Student: The target is an F5/8 type C domain-containing protein from Pseudomonadota: MAKILVTKYENQADATVCEVAYESQADLCWYETPYEQQAQGDAKWLFVDYESQASFKIFKVKYEGQADIKAFQVKYPEQAGWRNAAHKFVGKMG

The starting nanobody is: QVQLQESGGGLVQPGGSLRLSCAASGTIFSLSSMGWYRQAPGKERELVASITSTGPAKYAESVEGRFTISRDNVKNTLYLQMNSLKPEDTAMYYCRDRTRNSWGQGTQVTVSS

The two are predicted to dock like this:
Amino acid sequence: MAKILVTKYENQADATVCEVAYESQADLCWYETPYEQQAQGDAKWLFVDYESQASFKIFKVKYEGQADIKAFQVKYPEQAGWRNAAHKFVGKMG
Amino acid sequence: QVQLQESGGGLVQPGGSLRLSCAASGTIFSLSSMGWYRQAPGKERELVASITSTGPAKYAESVEGRFTISRDNVKNTLYLQMNSLKPEDTAMYYCRDRTRNSWGQGTQVTVSS
């Protein structure tokens, strides 16, 4: 389950994430879910507040050249998923 | 670029009501997971209520049934309606964009007879 903590500092995170403007630019298209049971896999994210709750920790960066993951938020769960199936974090976020 | 400004705090008697507002600047508000947090003197900051970008909300057990979180994506504003206020609700209340880990400066709520 992808329980995501957004960290204050980069050294606290498992990966850096840049929000991209277009779905075609993304490594990962993610969907926000309010329910833990629905946070299956890497791409359906439940935000958490504490490190002990997190399955994966991210730090937001401004520029895609500095990012481990280029991410695009989608509005429907069926749109969520990796667009780069060879990405090193596939299967690692949930 | 996300900036959050809380308002609506104040002094209120037990049993009273307040509505907090959090004005967000930026077009990304409609995609943000938002929350209200509070911190009483000498205590850790705690989640009071959260609301996802799509609308579902969650509440701390201590406020469920008394507080209502809501959002207006046209006005880019997050609200917390606080009813049946108790002295134990006294705290600084903070707005947070959980998706971007951005905090407002806080608004004081004091419940005292």

Tutor: Every structure and binding outcome here is predicted from a model of the two proteins together, rather than measured.

Student: Numbering sequentially along each chain, what do the nanobody swaps L31G and S33R do?

Tutor: The pair is predicted to bind far worse, so the starting design remains the current lead. In CDR1, L31 rests against target Q73, with a backbone hydrogen bond to it, while S33 hydrogen-bonds to target E32 and touches target F47. The variant has no reliable pose, and the two effects can't be separated.

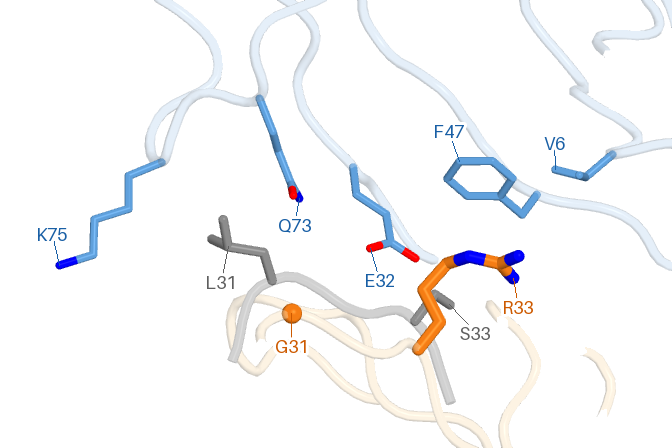
Binder swaps L31G and S33R with target E32, F47 and Q73; old side chains are gray, new ones orange and target residues blue. Here and below, any dashes link polar atoms that lie close in one sampled model; only those that persist from model to model count as bonds in the text.

Student: What about R96K and T99S in CDR3?

Tutor: Predicted affinity rises, and both enter the current lead. Lysine preserves the salt bridge from position 96 to target D49. Serine keeps the backbone hydrogen bond to target K60 but gives up threonine's packing against target W30 and F47. Binder L31 also loses its hydrogen bond, so the contacts don't explain the gain.

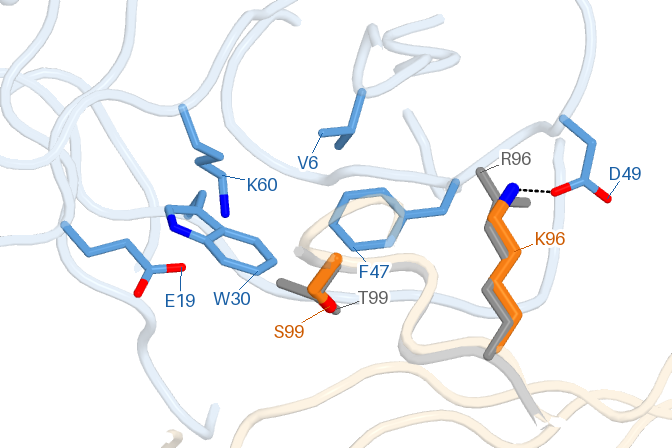
R96K and T99S with target W30, F47, D49 and K60.

Student: And R100N?

Tutor: It is predicted to bind more tightly and is carried forward. Arginine forms a salt bridge with target E19 but sits near the positive target K60. Neutral asparagine only grazes target V6 and K60. Relieving that repulsion probably outweighs losing the bridge.

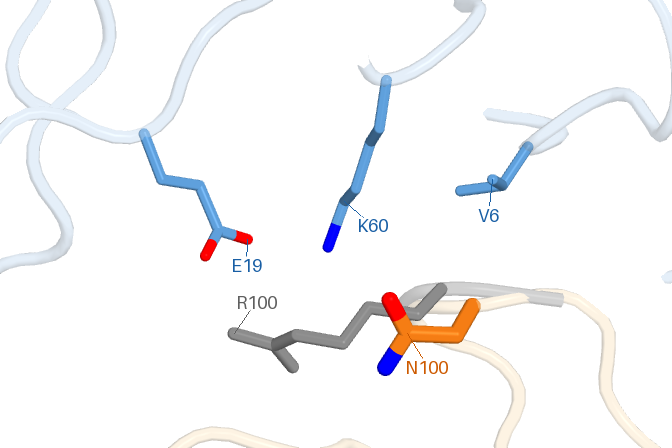
R100N with target V6, E19 and K60.

Student: How does N100R with N101D fare?

Tutor: Predicted affinity falls sharply. Arginine restores both the bridge and the repulsion. Aspartate still lies against target V6 but loses asparagine's hydrogen bond to that backbone. The drop exceeds the previous round's gain, suggesting that N101D adds its own cost.

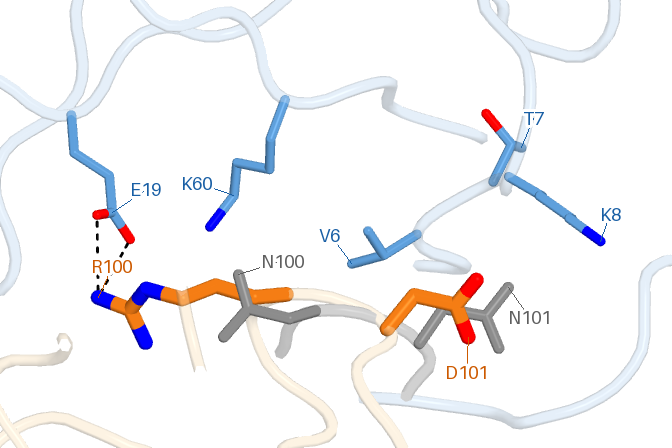
N100R and N101D with target V6, E19 and K60.

Student: What happens with S33F and S53Y?

Tutor: They make a far poorer predicted binder. Both serines hydrogen-bond to target E32, and S53, in CDR2, also bonds to target Q73. Aromatic rings may be too bulky for these polar sites, though the variant cannot be placed with confidence.

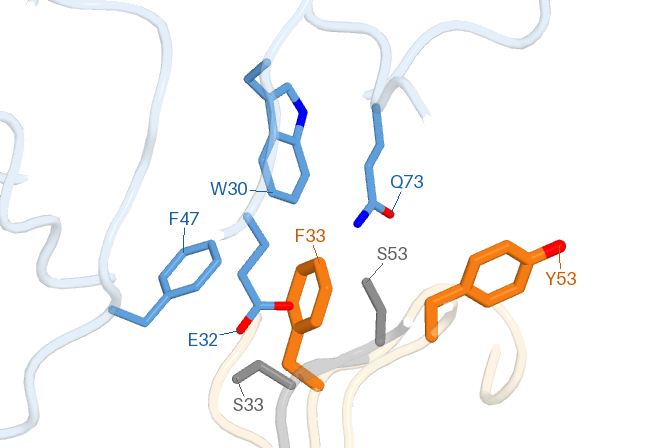
S33F and S53Y with target E32, F47 and Q73.

Student: And S33P with S99N?

Tutor: This pair is predicted to weaken binding greatly. Proline sits against target E32 and F47 but has no hydroxyl to bond with the glutamate. Asparagine hydrogen-bonds to target K60, but the bond from the binder's backbone is gone. Either change could be responsible.

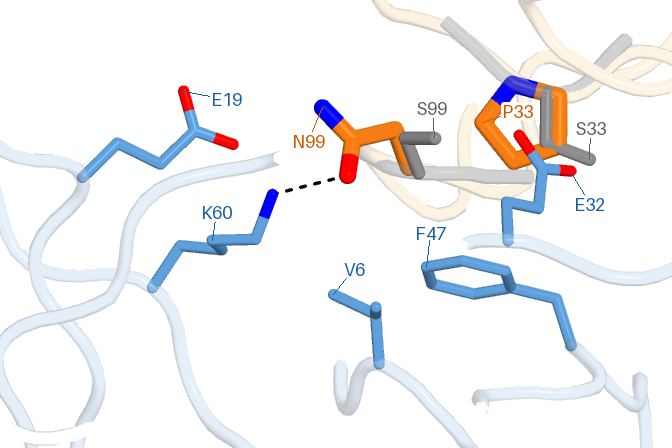
S33P and S99N with target E32, F47 and K60.

Student: What does S33R do alone?

Tutor: It is predicted to bind far more weakly, and no dependable pose emerges. Arginine might seem a natural partner for the negative target E32, but serine's place between that residue and target F47 probably has room only for something small.

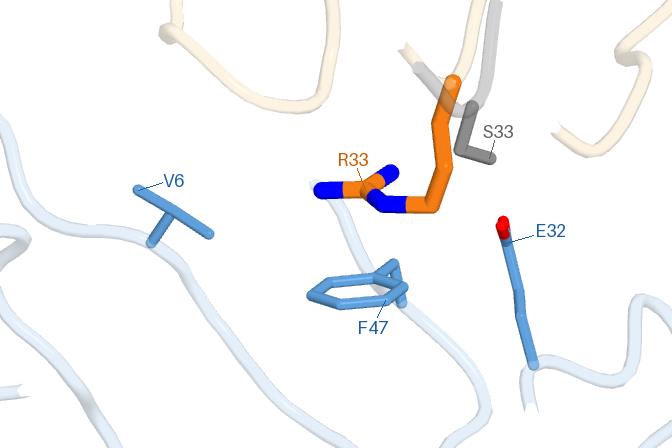
S33R with target V6, E32 and F47.

Student: Suppose S33R comes with K96H?

Tutor: Predicted affinity again falls steeply, with no trustworthy pose. Histidine is mostly neutral and would be a doubtful substitute in lysine's salt bridge to target D49. However, S33R alone is enough for a large loss, so histidine's share is unknown.

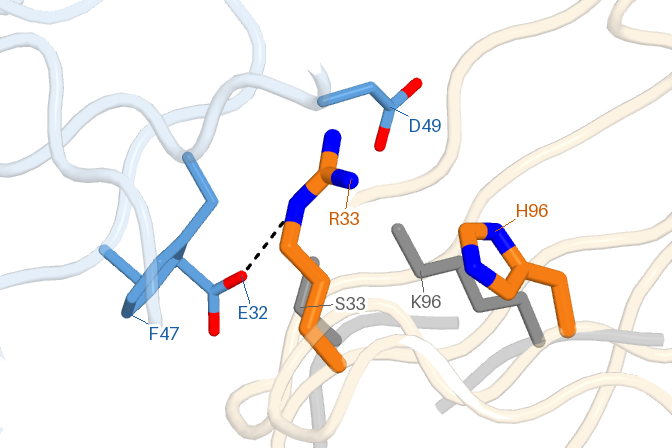
S33R and K96H with target E32, F47 and D49.

Student: How about S99V?

Tutor: It is predicted to bind worse. Valine gains packing against target F47, but the backbone hydrogen bond to target K60 disappears. The branched, nonpolar side chain may shift the loop, which is how a side-chain swap can cost a backbone contact.

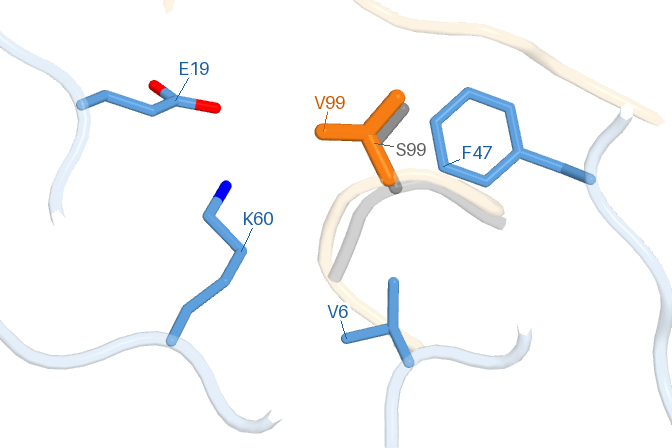
S99V with target F47 and K60.

Student: And the round with R98K and S99T?

Tutor: That gives a poorer predicted binder. Binder R98 lies against target F47, hydrogen-bonds to its backbone and forms a salt bridge with target D49. Lysine retains only the packing, while threonine keeps the backbone bond to target K60. The visible losses are at 98, but this round doesn't isolate the cause.

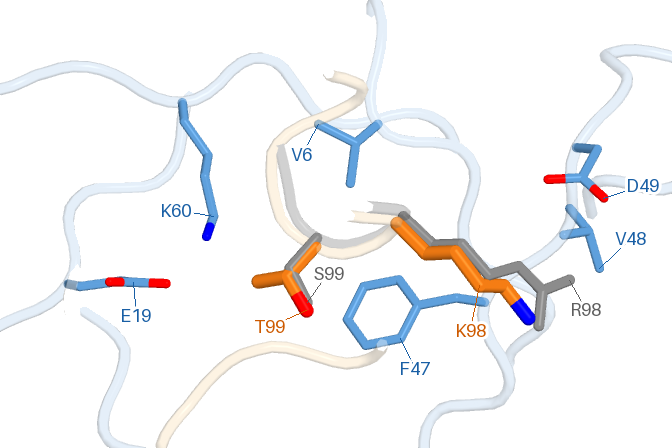
R98K and S99T with target F47, D49 and K60.

Student: What comes of S99P?

Tutor: It is predicted to bind much more weakly. Proline touches target F47, but the backbone bond to target K60 is lost, as is binder S33's packing against F47. Its rigid ring may reshape CDR3 and disturb the neighboring loop's fit.

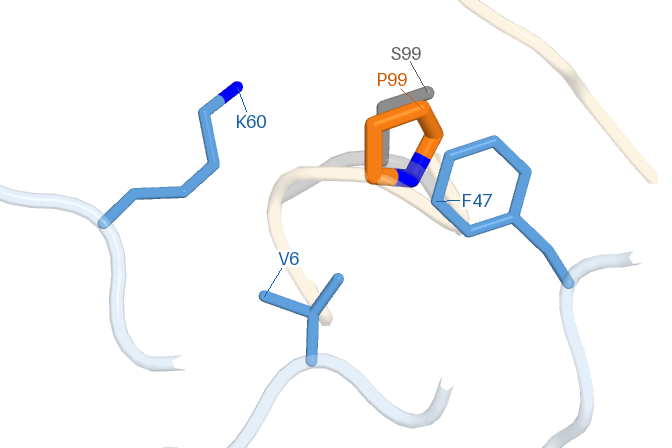
S99P with target V6, F47 and K60.

Student: What about S33A and R98Q?

Tutor: Together they are predicted to bind far worse. Alanine keeps contact with target F47 but cannot hydrogen-bond to target E32. Glutamine merely brushes target V6, F47 and D49, losing arginine's bonds. Binder K58 gains a hydrogen bond to the backbone of target P34, apparently too little to compensate.

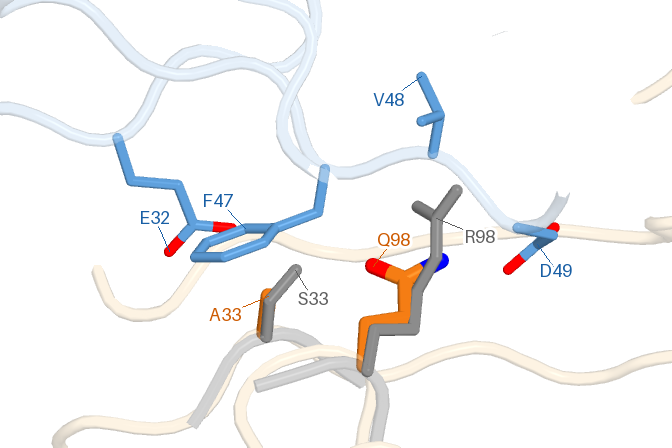
S33A and R98Q with target E32, F47 and D49.

Student: How do T54Q and P56I in CDR2 fare?

Tutor: They are predicted to strengthen binding, and join R96K, T99S and R100N in the current lead. Threonine hardly reaches target K75, whereas the longer glutamine lies against it and hydrogen-bonds to its backbone. Isoleucine extends proline's packing from target P34 to target Y35 as well, and binder K58 gains the bond to P34's backbone. Better reach and nonpolar coverage could both contribute.

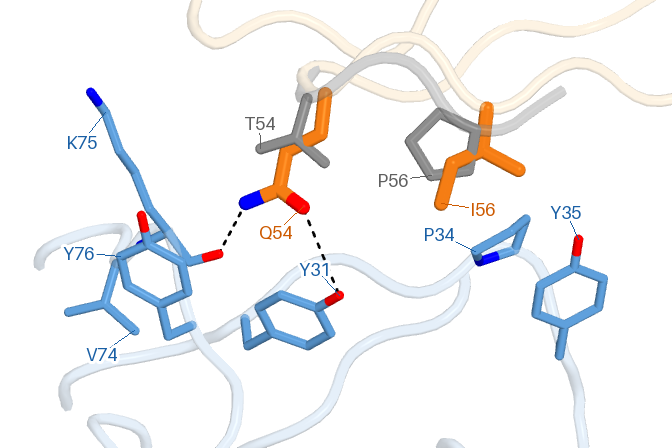
T54Q and P56I with target P34, Y35 and K75.

Student: And K58V with R98K?

Tutor: Predicted affinity is about unchanged, so the current lead stays. Valine loses the hydrogen bond to target P34 but nestles against both P34 and Y35. Lysine at 98 again keeps only the packing against target F47.

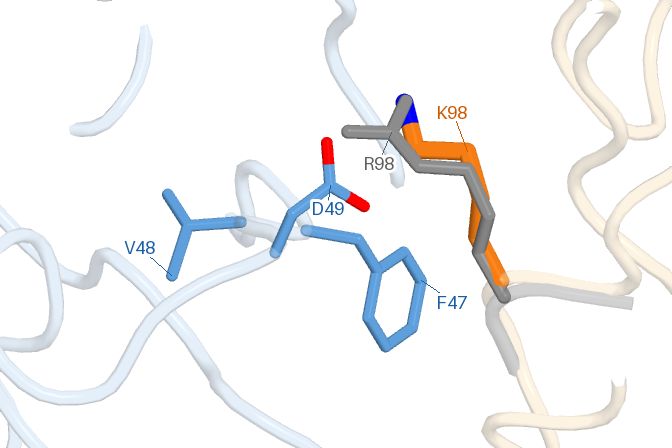
R98K with target F47, V48 and D49.

Student: What if R98K comes with A57P?

Tutor: That variant is predicted to bind about as well, and isn't kept. Binder A57 has no steady contact, and proline only skims target Y35. Arginine's bonds at 98 vanish once more with little apparent cost, hinting that S99T contributes to the earlier loss with R98K, although the lead has since changed.

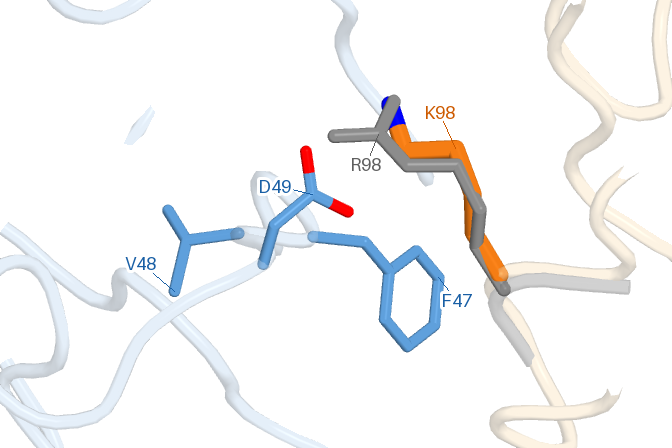
R98K beside target F47, V48 and D49.

Student: And K58V by itself?

Tutor: Predicted affinity holds level, leaving the current lead in place. Added packing against target Y35 may offset the lost hydrogen bond to target P34. Since the outcome is similar with or without R98K, that swap seems roughly neutral in this background.

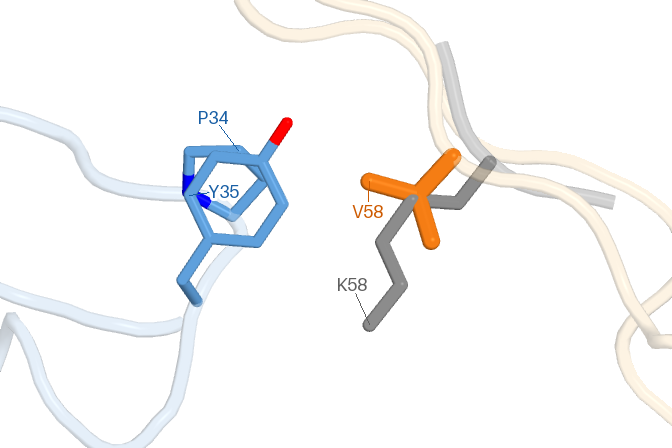
K58V with target P34 and Y35.

Student: What do S53Q and R98H do?

Tutor: They are predicted to weaken binding severely. Glutamine may be too long for serine's place by target E32 and Q73, while histidine lacks arginine's reach and dependable charge near target D49. Without a credible pose, both explanations remain guesses.

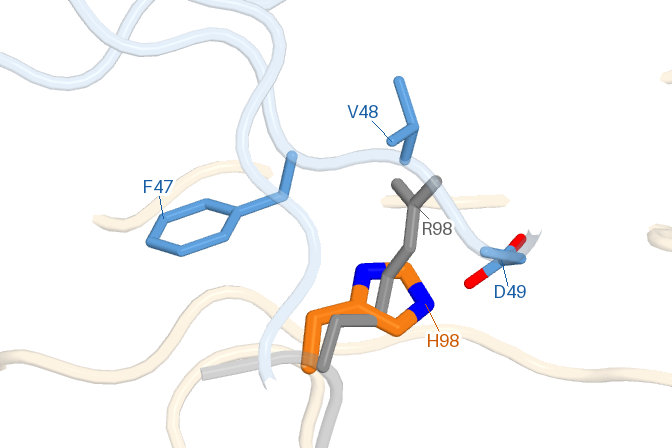
R98H laid onto the earlier design's pose, with target F47, V48 and D49.

Student: Which design is best overall?

Tutor: The one carrying T54Q, P56I, R96K, T99S and R100N. It has a confidently modeled interface and is predicted to bind far better than the start. Its sequence is: QVQLQESGGGLVQPGGSLRLSCAASGTIFSLSSMGWYRQAPGKERELVASITSQGIAKYAESVEGRFTISRDNVKNTLYLQMNSLKPEDTAMYYCKDRSNNSWGQGTQVTVSS

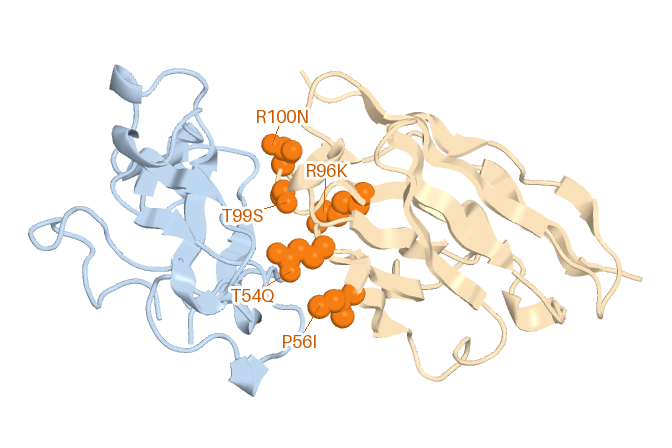
The whole final complex, with the target pale blue, the binder pale orange and side chains that differ from the start as orange spheres.

Student: So what does this target want from a binder?

Tutor: The predictions favor small hydrogen-bonding serines at binder positions 33 and 53, facing target E32. Around target D49, they favor binder Y37's hydrogen bond and positive side chains at 96 and 98. Lysine can stand in for R98 in the best design, whereas glutamine and histidine appear only in pairs predicted to bind far worse.

In CDR2, they favor Q54 with I56, reaching target K75 and covering target P34 and Y35, alongside binder T52. Position 58 accepts lysine or valine. In CDR3, they favor S99 with its backbone bond to target K60, a neutral N100, and N101 bonded to the backbone of target V6.

They argue against bulk at binder position 33 and possibly 53, valine or proline at 99, arginine at 100 beside target K60, and probably aspartate at 101.